Target, the CdiI immunity protein domain-containing protein from Paenibacillus: MFREFSHEDRVIFEVKAEDYNYEQIIQAIDYICPDEYSEAEITSYYECLNFTKDQIEVNFSHVFGSPELYQFELFPYGSHSVENLSQLRVWLQVMEQYLKQLK
Starting binder, a 71-residue minibinder: SRKIRFILPDDPEEAKQVIRDAFLRHIKGQKNKLAILKTTLNRFLAGTDDEEIKEIIREVYEELKAELEAQ

Predicted structure:
Amino acid sequence: MFREFSHEDRVIFEVKAEDYNYEQIIQAIDYICPDEYSEAEITSYYECLNFTKDQIEVNFSHVFGSPELYQFELFPYGSHSVENLSQLRVWLQVMEQYLKQLK
Amino acid sequence: SRKIRFILPDDPEEAKQVIRDAFLRHIKGQKNKLAILKTTLNRFLAGTDDEEIKEIIREVYEELKAELEAQ
């Protein structure tokens, strides 16, 4: 479901927006019970917000394009510990289980 | 309620197009477009205290609603 890839020092996880709508993705994030959300940002090119759980901050982006994508990445952008990346993978697996139940 | 920072160009027509495109991206490919449009309207309005931006959001919503109902 979420595809993982690296770009320079960044590890990004993504899914095509055609598979789920924005509200479903937000519900999946809510399902893992983050501690807080940042202010969202909307531009011509993307909509994004951050959430923080267990002192790990994650950027969630709805990237406009062909195809449109939902992306998750540890924040601040760049290199992160293996432990924090493993934690994000676990959260995304839980979110994937939630999203599959909606179908 | 989650706050939303709208990064809009100065030109009013371009600003309206950014908000219109944001609505369209949220309803693209959805079966229940009118319901998603309304949910998106409520989220955008709740996200900002800027009355000028709220007026654009409402205007775009009514235009898109009318377009969908005409299909």
């Amino acid at each position: 479901m979420f595809r993982e890839f690296s770009h320079e020092d960044r590890v990004i996880f993504e899914v095509k927006a055609e598979d789920y709508n924005y509200e479903q993705i937000i519900q999946a994030i809510d399902y893992i019970c983050p501690d807080e959300y940042s202010e969202a940002e909307i531009t011509s090119y993307y909509e994004c917000l951050n959430f923080t759980k267990d002192q790990i901050e994650v950027n969630f982006s709805h990237v406009f394009g062909s195809p449109e994508l939902y992306q998750f990445e540890l924040f601040p952008y760049g290199s992160h510990s293996v432990e924090n990346l493993s934690q994000l993978r676990v959260w995304l697996q839980v979110m994937e289980q939630y999203l599959k139940q909606l179908k | 309620s989650r706050k939303i920072r709208f990064i809009l160009p100065d030109d009013p027509e371009e600003a309206k197009q950014v908000i219109r495109d944001a609505f369209l991206r949220h309803i693209k490919g959805q079966k229940n477009k009118l319901a998603i449009l309304k949910t998106t309207l409520n989220r955008f309005l709740a996200g900002t205290d800027d009355e000028e931006i709220k007026e654009i959001i409402r205007e775009v919503y009514e235009e898109l609603k009318a377009e969908l109902e005409a299909q």
Every structure and every change in binding described here was computed by a model; none was measured in an experiment.

The first mutant carried two substitutions, Ile7 to Pro and His26 to Trp, and it was predicted to bind far worse than the starting design, which therefore stayed the best design so far. In that design Ile7, in the binder's N-terminal loop, lay against the target's Glu41 and Thr43 and shared a backbone-to-backbone hydrogen bond with Ile42. His26, on the first helix, packed on the target's Tyr22 and hydrogen-bonded to Glu47. The mutant had no reliable bound structure, so its new contacts are unknown. Proline lacks a backbone N-H and may have upset the pairing at Ile42, but the pair of changes left the two effects tangled.

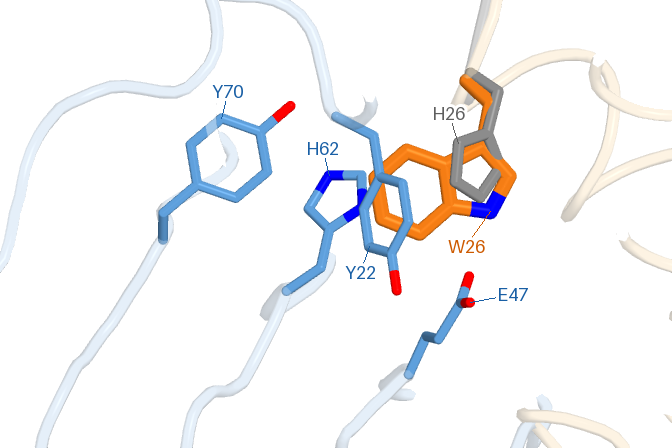
His26 to Trp, with the old side chain in gray, the new one in orange and target residues Tyr22, Glu47, His62 and Tyr70 in blue; the mutant is laid onto the earlier design's pose. These views use one predicted model apiece and draw its polar contacts as dashes; only those that persist from model to model count as bonds in the text.

Next, Arg5 to Gly was combined with Arg43 to Leu. This mutant too was predicted to bind far worse, and the starting design was kept. Arg5 packed on the target's Glu39, paired backbone to backbone with Ala40 and Ile42, and formed a salt bridge with Glu41; Arg43, on the second helix, formed another with Glu47. No dependable pose came out for the mutant. Both substitutions removed a positive charge that had faced a glutamate, which probably hurt, though the share of each is unknown.

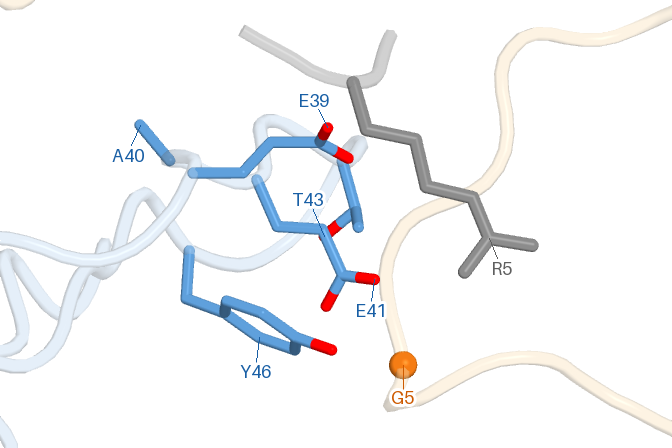
Arg5 to Gly, laid onto the earlier design's pose, with target residues Glu39, Ala40, Glu41, Thr43 and Tyr46.

A single substitution followed, Ile4 to Gln, and it was computed to be unfavorable, so it was not carried forward. Ile4 sat in the N-terminal loop against the target's Ala40 and Ile42, and Gln4 still packed on both. Elsewhere, the binder's Thr39 came to rest on Glu23, while Gln30 lost its hydrogen bond to Asn21. With the local contacts nearly unchanged, the likeliest reason is polarity: a glutamine amide is a poorer partner than isoleucine for the nonpolar side chains of alanine and isoleucine.

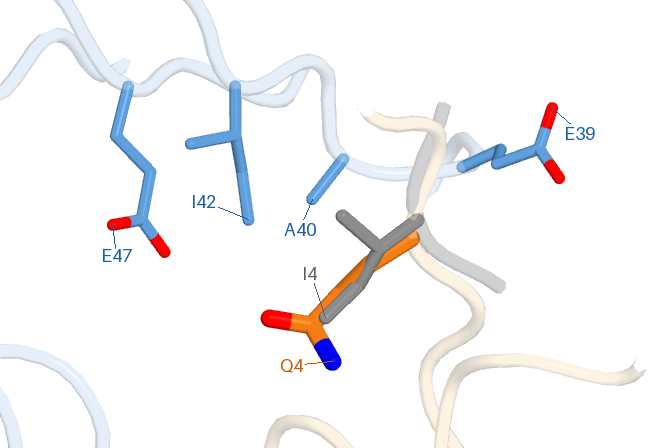
Ile4 to Gln, with target residues Glu39, Ala40, Ile42 and Glu47.

The mutant with Arg5 to Lys and Phe6 to Ser was predicted to bind far worse than the best design so far, which remained the starting one. Arg5 had its salt bridge to the target's Glu41 and its backbone pairing, and Phe6 packed on Ile42. The mutant could not be placed on the target with any certainty. Lysine keeps the positive charge, so the loss of the large aromatic ring beside Ile42 may have mattered more; that is only an inference, as the two changes were never separated.

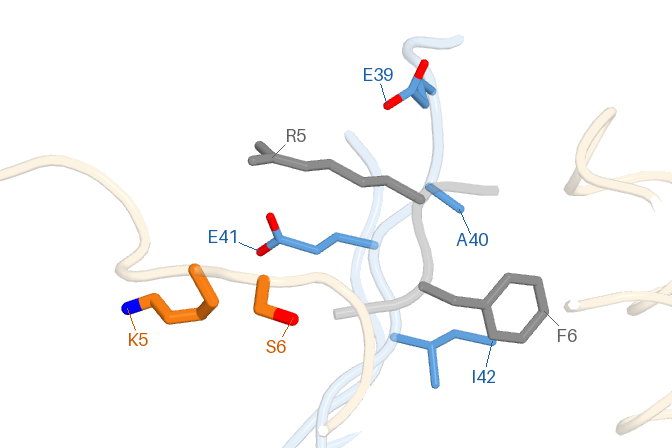
Arg5 to Lys and Phe6 to Ser, laid onto the earlier design's pose, with target residues Glu39, Ala40, Glu41 and Ile42.

Ile7 to Pro was then tried alone. It was again predicted to be strongly deleterious, and the best design so far did not change. The residue at stake was the one that packed on the target's Glu41 and Thr43 and paired through its backbone with Ile42, and once more the mutant's pose was too uncertain to read. This result showed that proline at position 7 was enough by itself for a large predicted loss, plausibly because it cannot supply a backbone N-H. What Trp26 had contributed to the first mutant stayed hidden.

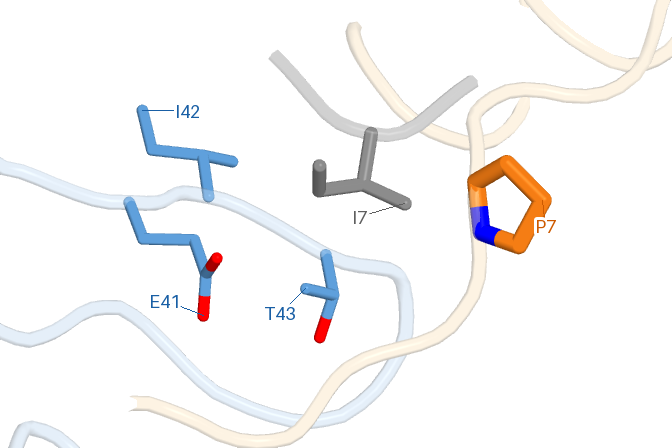
Ile7 to Pro, laid onto the earlier design's pose, with target residues Glu41, Ile42 and Thr43.

Arg5 to Gly returned, this time with Val18 to Ile on the first helix, and the mutant was predicted to bind worse; it was set aside. Here the pose could be read. Gly5 kept the backbone pairing with the target's Ala40 and Ile42 but lost the packing on Glu39 and the salt bridge with Glu41. Ile18 packed on Ser44, just as Val18 had. Ala22 gained contact with Ile42 and Arg25 a salt bridge with Glu47, while Gln30 lost its hydrogen bond to Asn21. The missing charge opposite Glu41 is the likely cause, and the gains evidently did not make up for it.

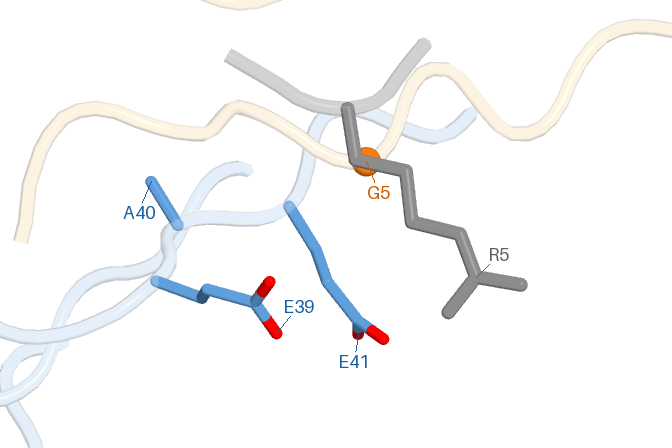
Arg5 to Gly, with target residues Glu39, Ala40 and Glu41.

Ile4 to Pro and Arg5 to Ser went in together, and the result was predicted to bind far worse, leaving the starting design in place. The replaced residues were the isoleucine on the target's Ala40 and Ile42 and the arginine held by Glu41 and the neighboring backbone. The model offered no trustworthy bound arrangement. Rigid proline in a segment that pairs through its backbone, along with the loss of a positive charge, would fit the outcome, but neither was tested apart from the other.

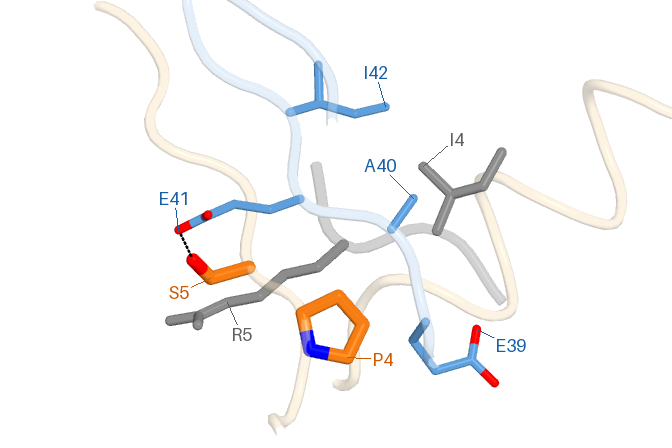
Ile4 to Pro and Arg5 to Ser, laid onto the earlier design's pose, with target residues Glu39, Ala40, Glu41 and Ile42.

The mutant with Leu24 to Lys, on the first helix, and Lys31 to Pro, in the loop after it, was predicted to bind better, and it became the best design so far. Neither position had a steady contact with the target before or after. The changes appeared elsewhere: Ala22 packed on the target's Ile42, Arg25 formed a salt bridge with Glu47, and His26 hydrogen-bonded to Glu23. The first two had also appeared in a mutant predicted to be worse, so they do not settle the matter. An indirect effect on the binder's own fold is possible but unproven.

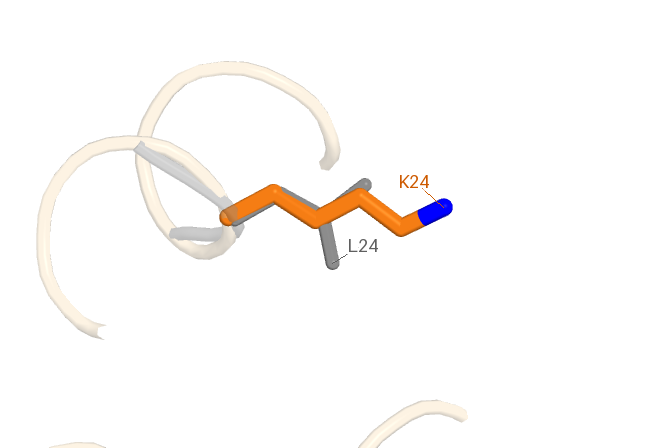
Leu24 to Lys, with the old binder laid onto the new pose and no target residue close enough to be drawn.

On that background, Ile36 to His was computed to be favorable, and it was carried forward. Position 36 lies on the second helix and had no steady target contact as either residue. The interface even gave up a little, since His26 lost its hydrogen bond to the target's Glu23 and Gln30 no longer packed there. The contacts therefore do not explain the gain. Histidine is more polar than isoleucine and may suit a position away from the interface better, but that is a guess.

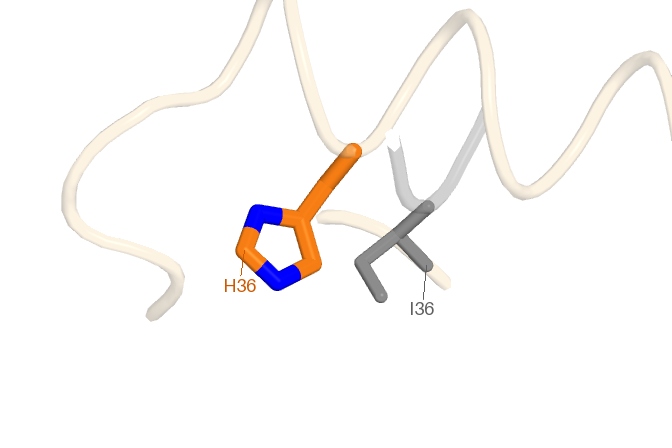
Ile36 to His, with no target residue close enough to be drawn.

Lys3 to Val and Gly29 to Tyr made up the next mutant, which was predicted to bind far worse than the best design so far and was dropped. Val3 kept what Lys3 had, packing on the target's Glu39 and pairing backbone to backbone with Ala40. Tyr29 moved from Gly29's slight touch on Asn21 to packing on Ala17 and Glu18. Around them, Ala22 lost Ile42, Arg25 lost its salt bridge with Glu47, and Lys28 lost a backbone hydrogen bond to Asn21; Arg2 and Arg43 gained contacts with Tyr37 and Tyr22, and Gln30 packed on Asn21. The bulk of tyrosine in place of glycine may have shifted the binder, though Val3 cannot be cleared.

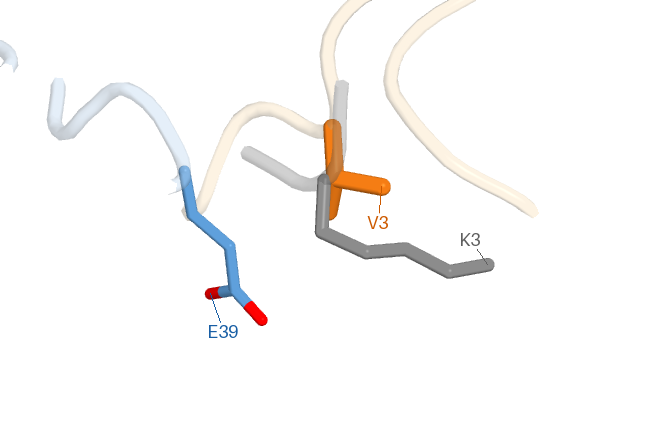
Lys3 to Val, with target residue Glu39.

Lys28 to Pro and Gln30 to Val, both in the loop between the helices, were together predicted to be strongly deleterious, and the best design so far stood. The backbone of Lys28 had hydrogen-bonded to the target's Asn21, and Gln30 had made a slight contact with Glu23. Pro28 merely grazed Asn21, and Val30 held no steady contact. Proline's missing N-H fits the lost hydrogen bond, and nonpolar valine had little to offer a glutamate, but the two effects were not separated.

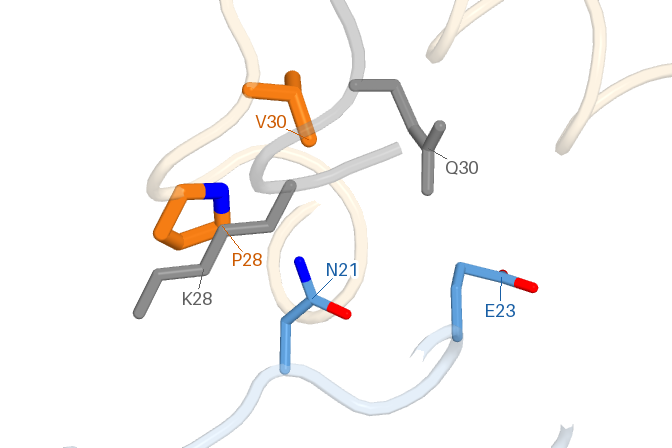
Lys28 to Pro and Gln30 to Val, with target residues Asn21 and Glu23.

Another pair, Lys3 to Thr with Arg5 to Ile, was predicted to bind far worse and was not kept. Lys3 packed on the target's Glu39 and paired through its backbone with Ala40; Arg5 did the same with Ala40 and Ile42 and bridged to Glu41. The new arrangement could not be resolved. Two positive charges near two glutamates had gone, a plausible reason for so large a predicted drop.

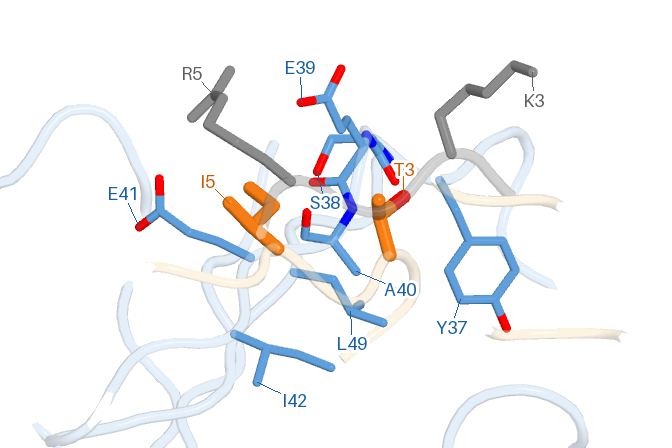
Lys3 to Thr and Arg5 to Ile, laid onto the earlier design's pose, with target residues including Tyr37, Glu39, Ala40, Glu41 and Ile42.

In the following mutant, Ile7 became Lys and Phe44, on the second helix, became Leu. It was predicted to bind worse, so the best design so far was retained. Lys7 looked good locally: it kept the backbone pairing with the target's Ile42 and the packing on Glu41 and Thr43, and added a salt bridge with Glu41. Leu44, however, only brushed Ile42, where Phe44 had packed firmly, and Ala22 lost that residue too. The smaller side chain at 44 probably cost nonpolar contact, although lysine's part was not isolated.

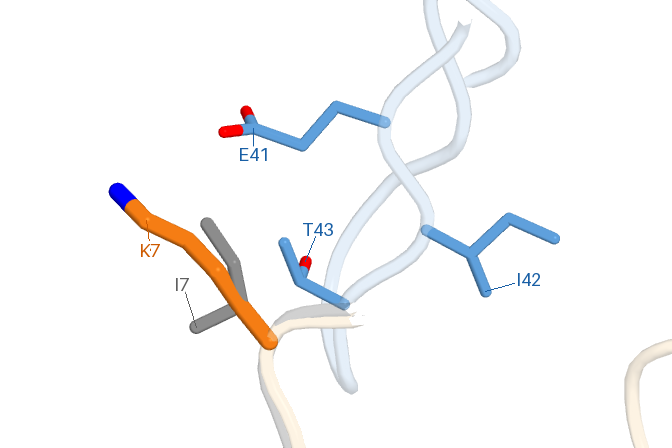
Ile7 to Lys, with target residues Glu41, Ile42 and Thr43.

Arg2 to Leu and Ile7 to Asn came next, and this mutant was predicted to bind better and became the best design so far. Arg2 had packed only on the target's Tyr37; Leu2 packed on Tyr37, Ser38 and Ala40. Asn7 held the backbone pairing with Ile42 and the contact with Thr43 but let go of Glu41. Lys28 now packed on Asn21, and Arg5 no longer packed on Glu39. Nonpolar leucine probably suited Tyr37 and Ala40, but the gain belongs to the pair, since neither substitution was tried alone.

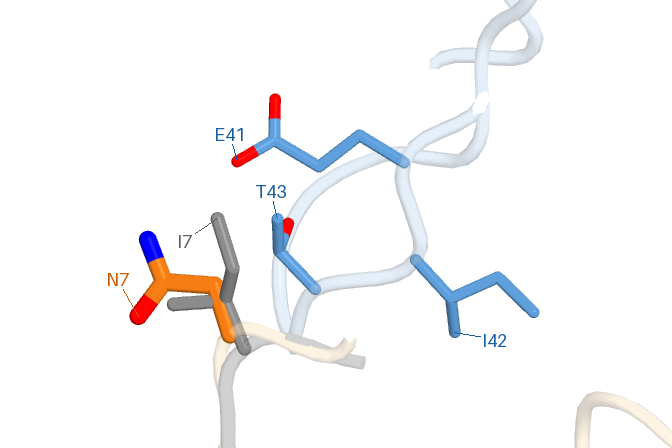
Ile7 to Asn, with target residues Glu41, Ile42 and Thr43.

Arg5 to Leu with Asn7 to Phe was predicted to bind far worse, and it was rejected. In the best design so far Arg5 paired through its backbone with the target's Ala40 and Ile42 and packed on Glu41, while Asn7 paired with Ile42 and packed on Thr43. The mutant's placement was too doubtful to interpret. Leucine cannot answer the charge of Glu41, and phenylalanine is much bulkier than asparagine; either could have contributed.

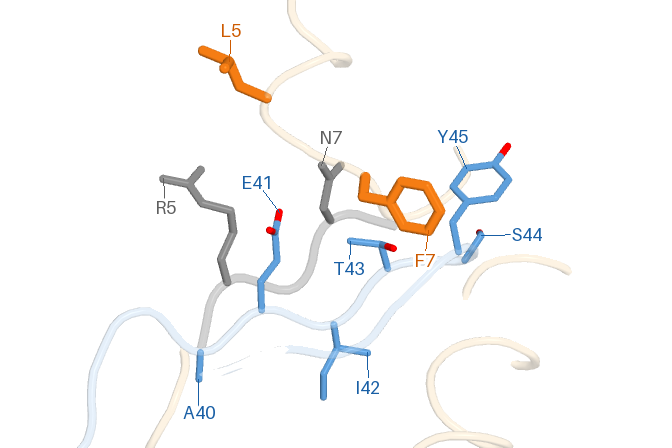
Arg5 to Leu and Asn7 to Phe, laid onto the earlier design's pose, with target residues including Ala40, Glu41, Ile42 and Thr43.

Lys28 to Glu and Gln30 to Asn were computed to be unfavorable together and were left out. Lys28 had packed on the target's Asn21, and Glu28 made a backbone hydrogen bond to it instead; Asn30 hydrogen-bonded to Glu23, on which Gln30 had packed. Arg5 regained Glu39, and Leu2 lost Ser38. These contacts look no poorer overall. One possible reason is the reversed charge at 28, in a region where the target presents Glu23.

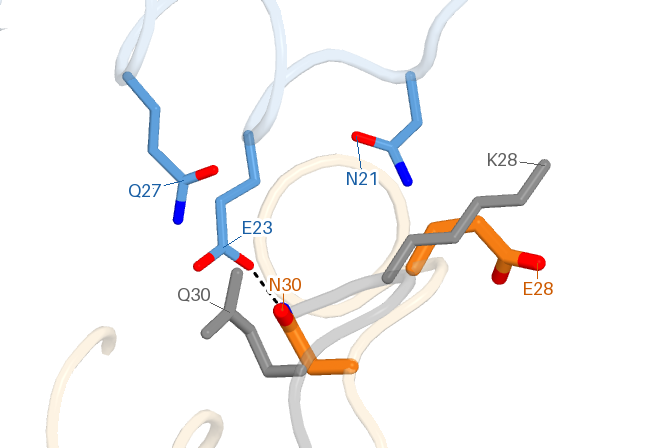
Lys28 to Glu and Gln30 to Asn, with target residues Asn21, Glu23 and Gln27.

The mutant with Arg25 to Val and Lys28 to Tyr was predicted to be neutral, about level with the best design so far, and it did not replace it. Arg25 had packed on the target's Glu47, His62 and Phe64 and bridged to Glu47. Val25 gave up that salt bridge but packed on His62, Phe64 and Pro67, and Tyr28 left Asn21 for Pro67 and Glu68. Asp21 and Ala22 gained Phe64 and Arg5 gained Glu39, while Leu2 lost Tyr37 and Ser38 and Asn7 lost Thr43. New nonpolar and aromatic contacts may have balanced the lost charge pair.

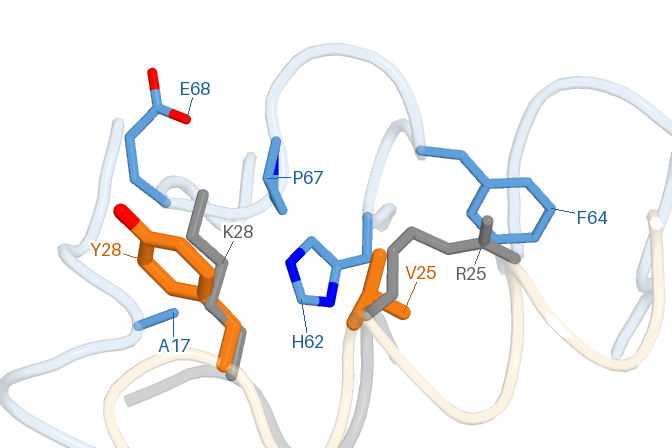
Arg25 to Val and Lys28 to Tyr, with the old binder laid onto the new pose and target residues Ala17, His62, Phe64, Pro67 and Glu68.

The overall best was thus the mutant that introduced Leu2 and Asn7, which also carried Lys24, Pro31 and His36. It was predicted to bind far better than the starting design, with a confidently modelled interface.

Final binder: SLKIRFNLPDDPEEAKQVIRDAFKRHIKGQPNKLAHLKTTLNRFLAGTDDEEIKEIIREVYEELKAELEAQ

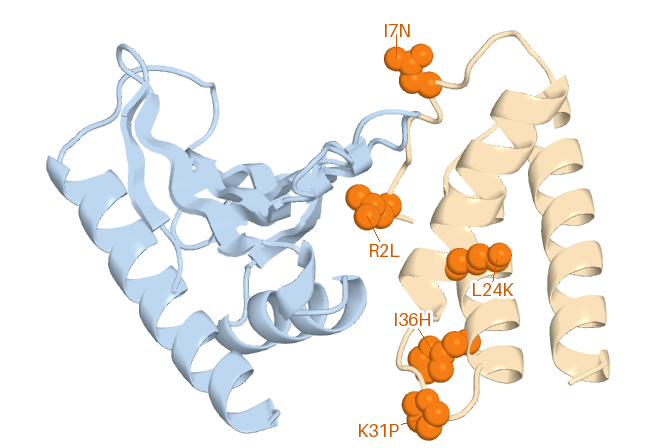
The whole final complex, with the target in pale blue, the binder in pale orange and the side chains that differ from the starting design as orange spheres.

For this target, the predictions favor a binder whose N-terminal segment, residues 2 to 7, runs along the target's residues 37 to 43 and pairs with the backbone of Ala40 and Ile42. Position 4 wants a nonpolar side chain such as isoleucine; glutamine alone was predicted to be worse. Position 5 favors arginine, facing Glu41: every mutant that replaced it was predicted to lose, though always with a second substitution present. Position 7 should avoid proline, which failed in the predictions even alone, while asparagine was accepted alongside Leu2. Leucine at position 2 is favored with the same caveat. Phenylalanine at 6 and 44 supplies nonpolar bulk against Ile42, and smaller replacements appeared only in losing pairs.

On the first helix, His26 and Arg25 meet Glu47, but Arg25 looks replaceable, since valine there, together with Tyr28, was predicted to be neutral. In the loop after it, the pairs with proline or glutamate at 28 and a changed residue at 30 fared worse, so Lys28 and Gln30 are the safer choice near Asn21 and Glu23. Finally, positions 24, 31 and 36 touch nothing on the target, yet substitutions there accompanied predicted gains, so residues outside the interface deserve attention even when contacts cannot say why.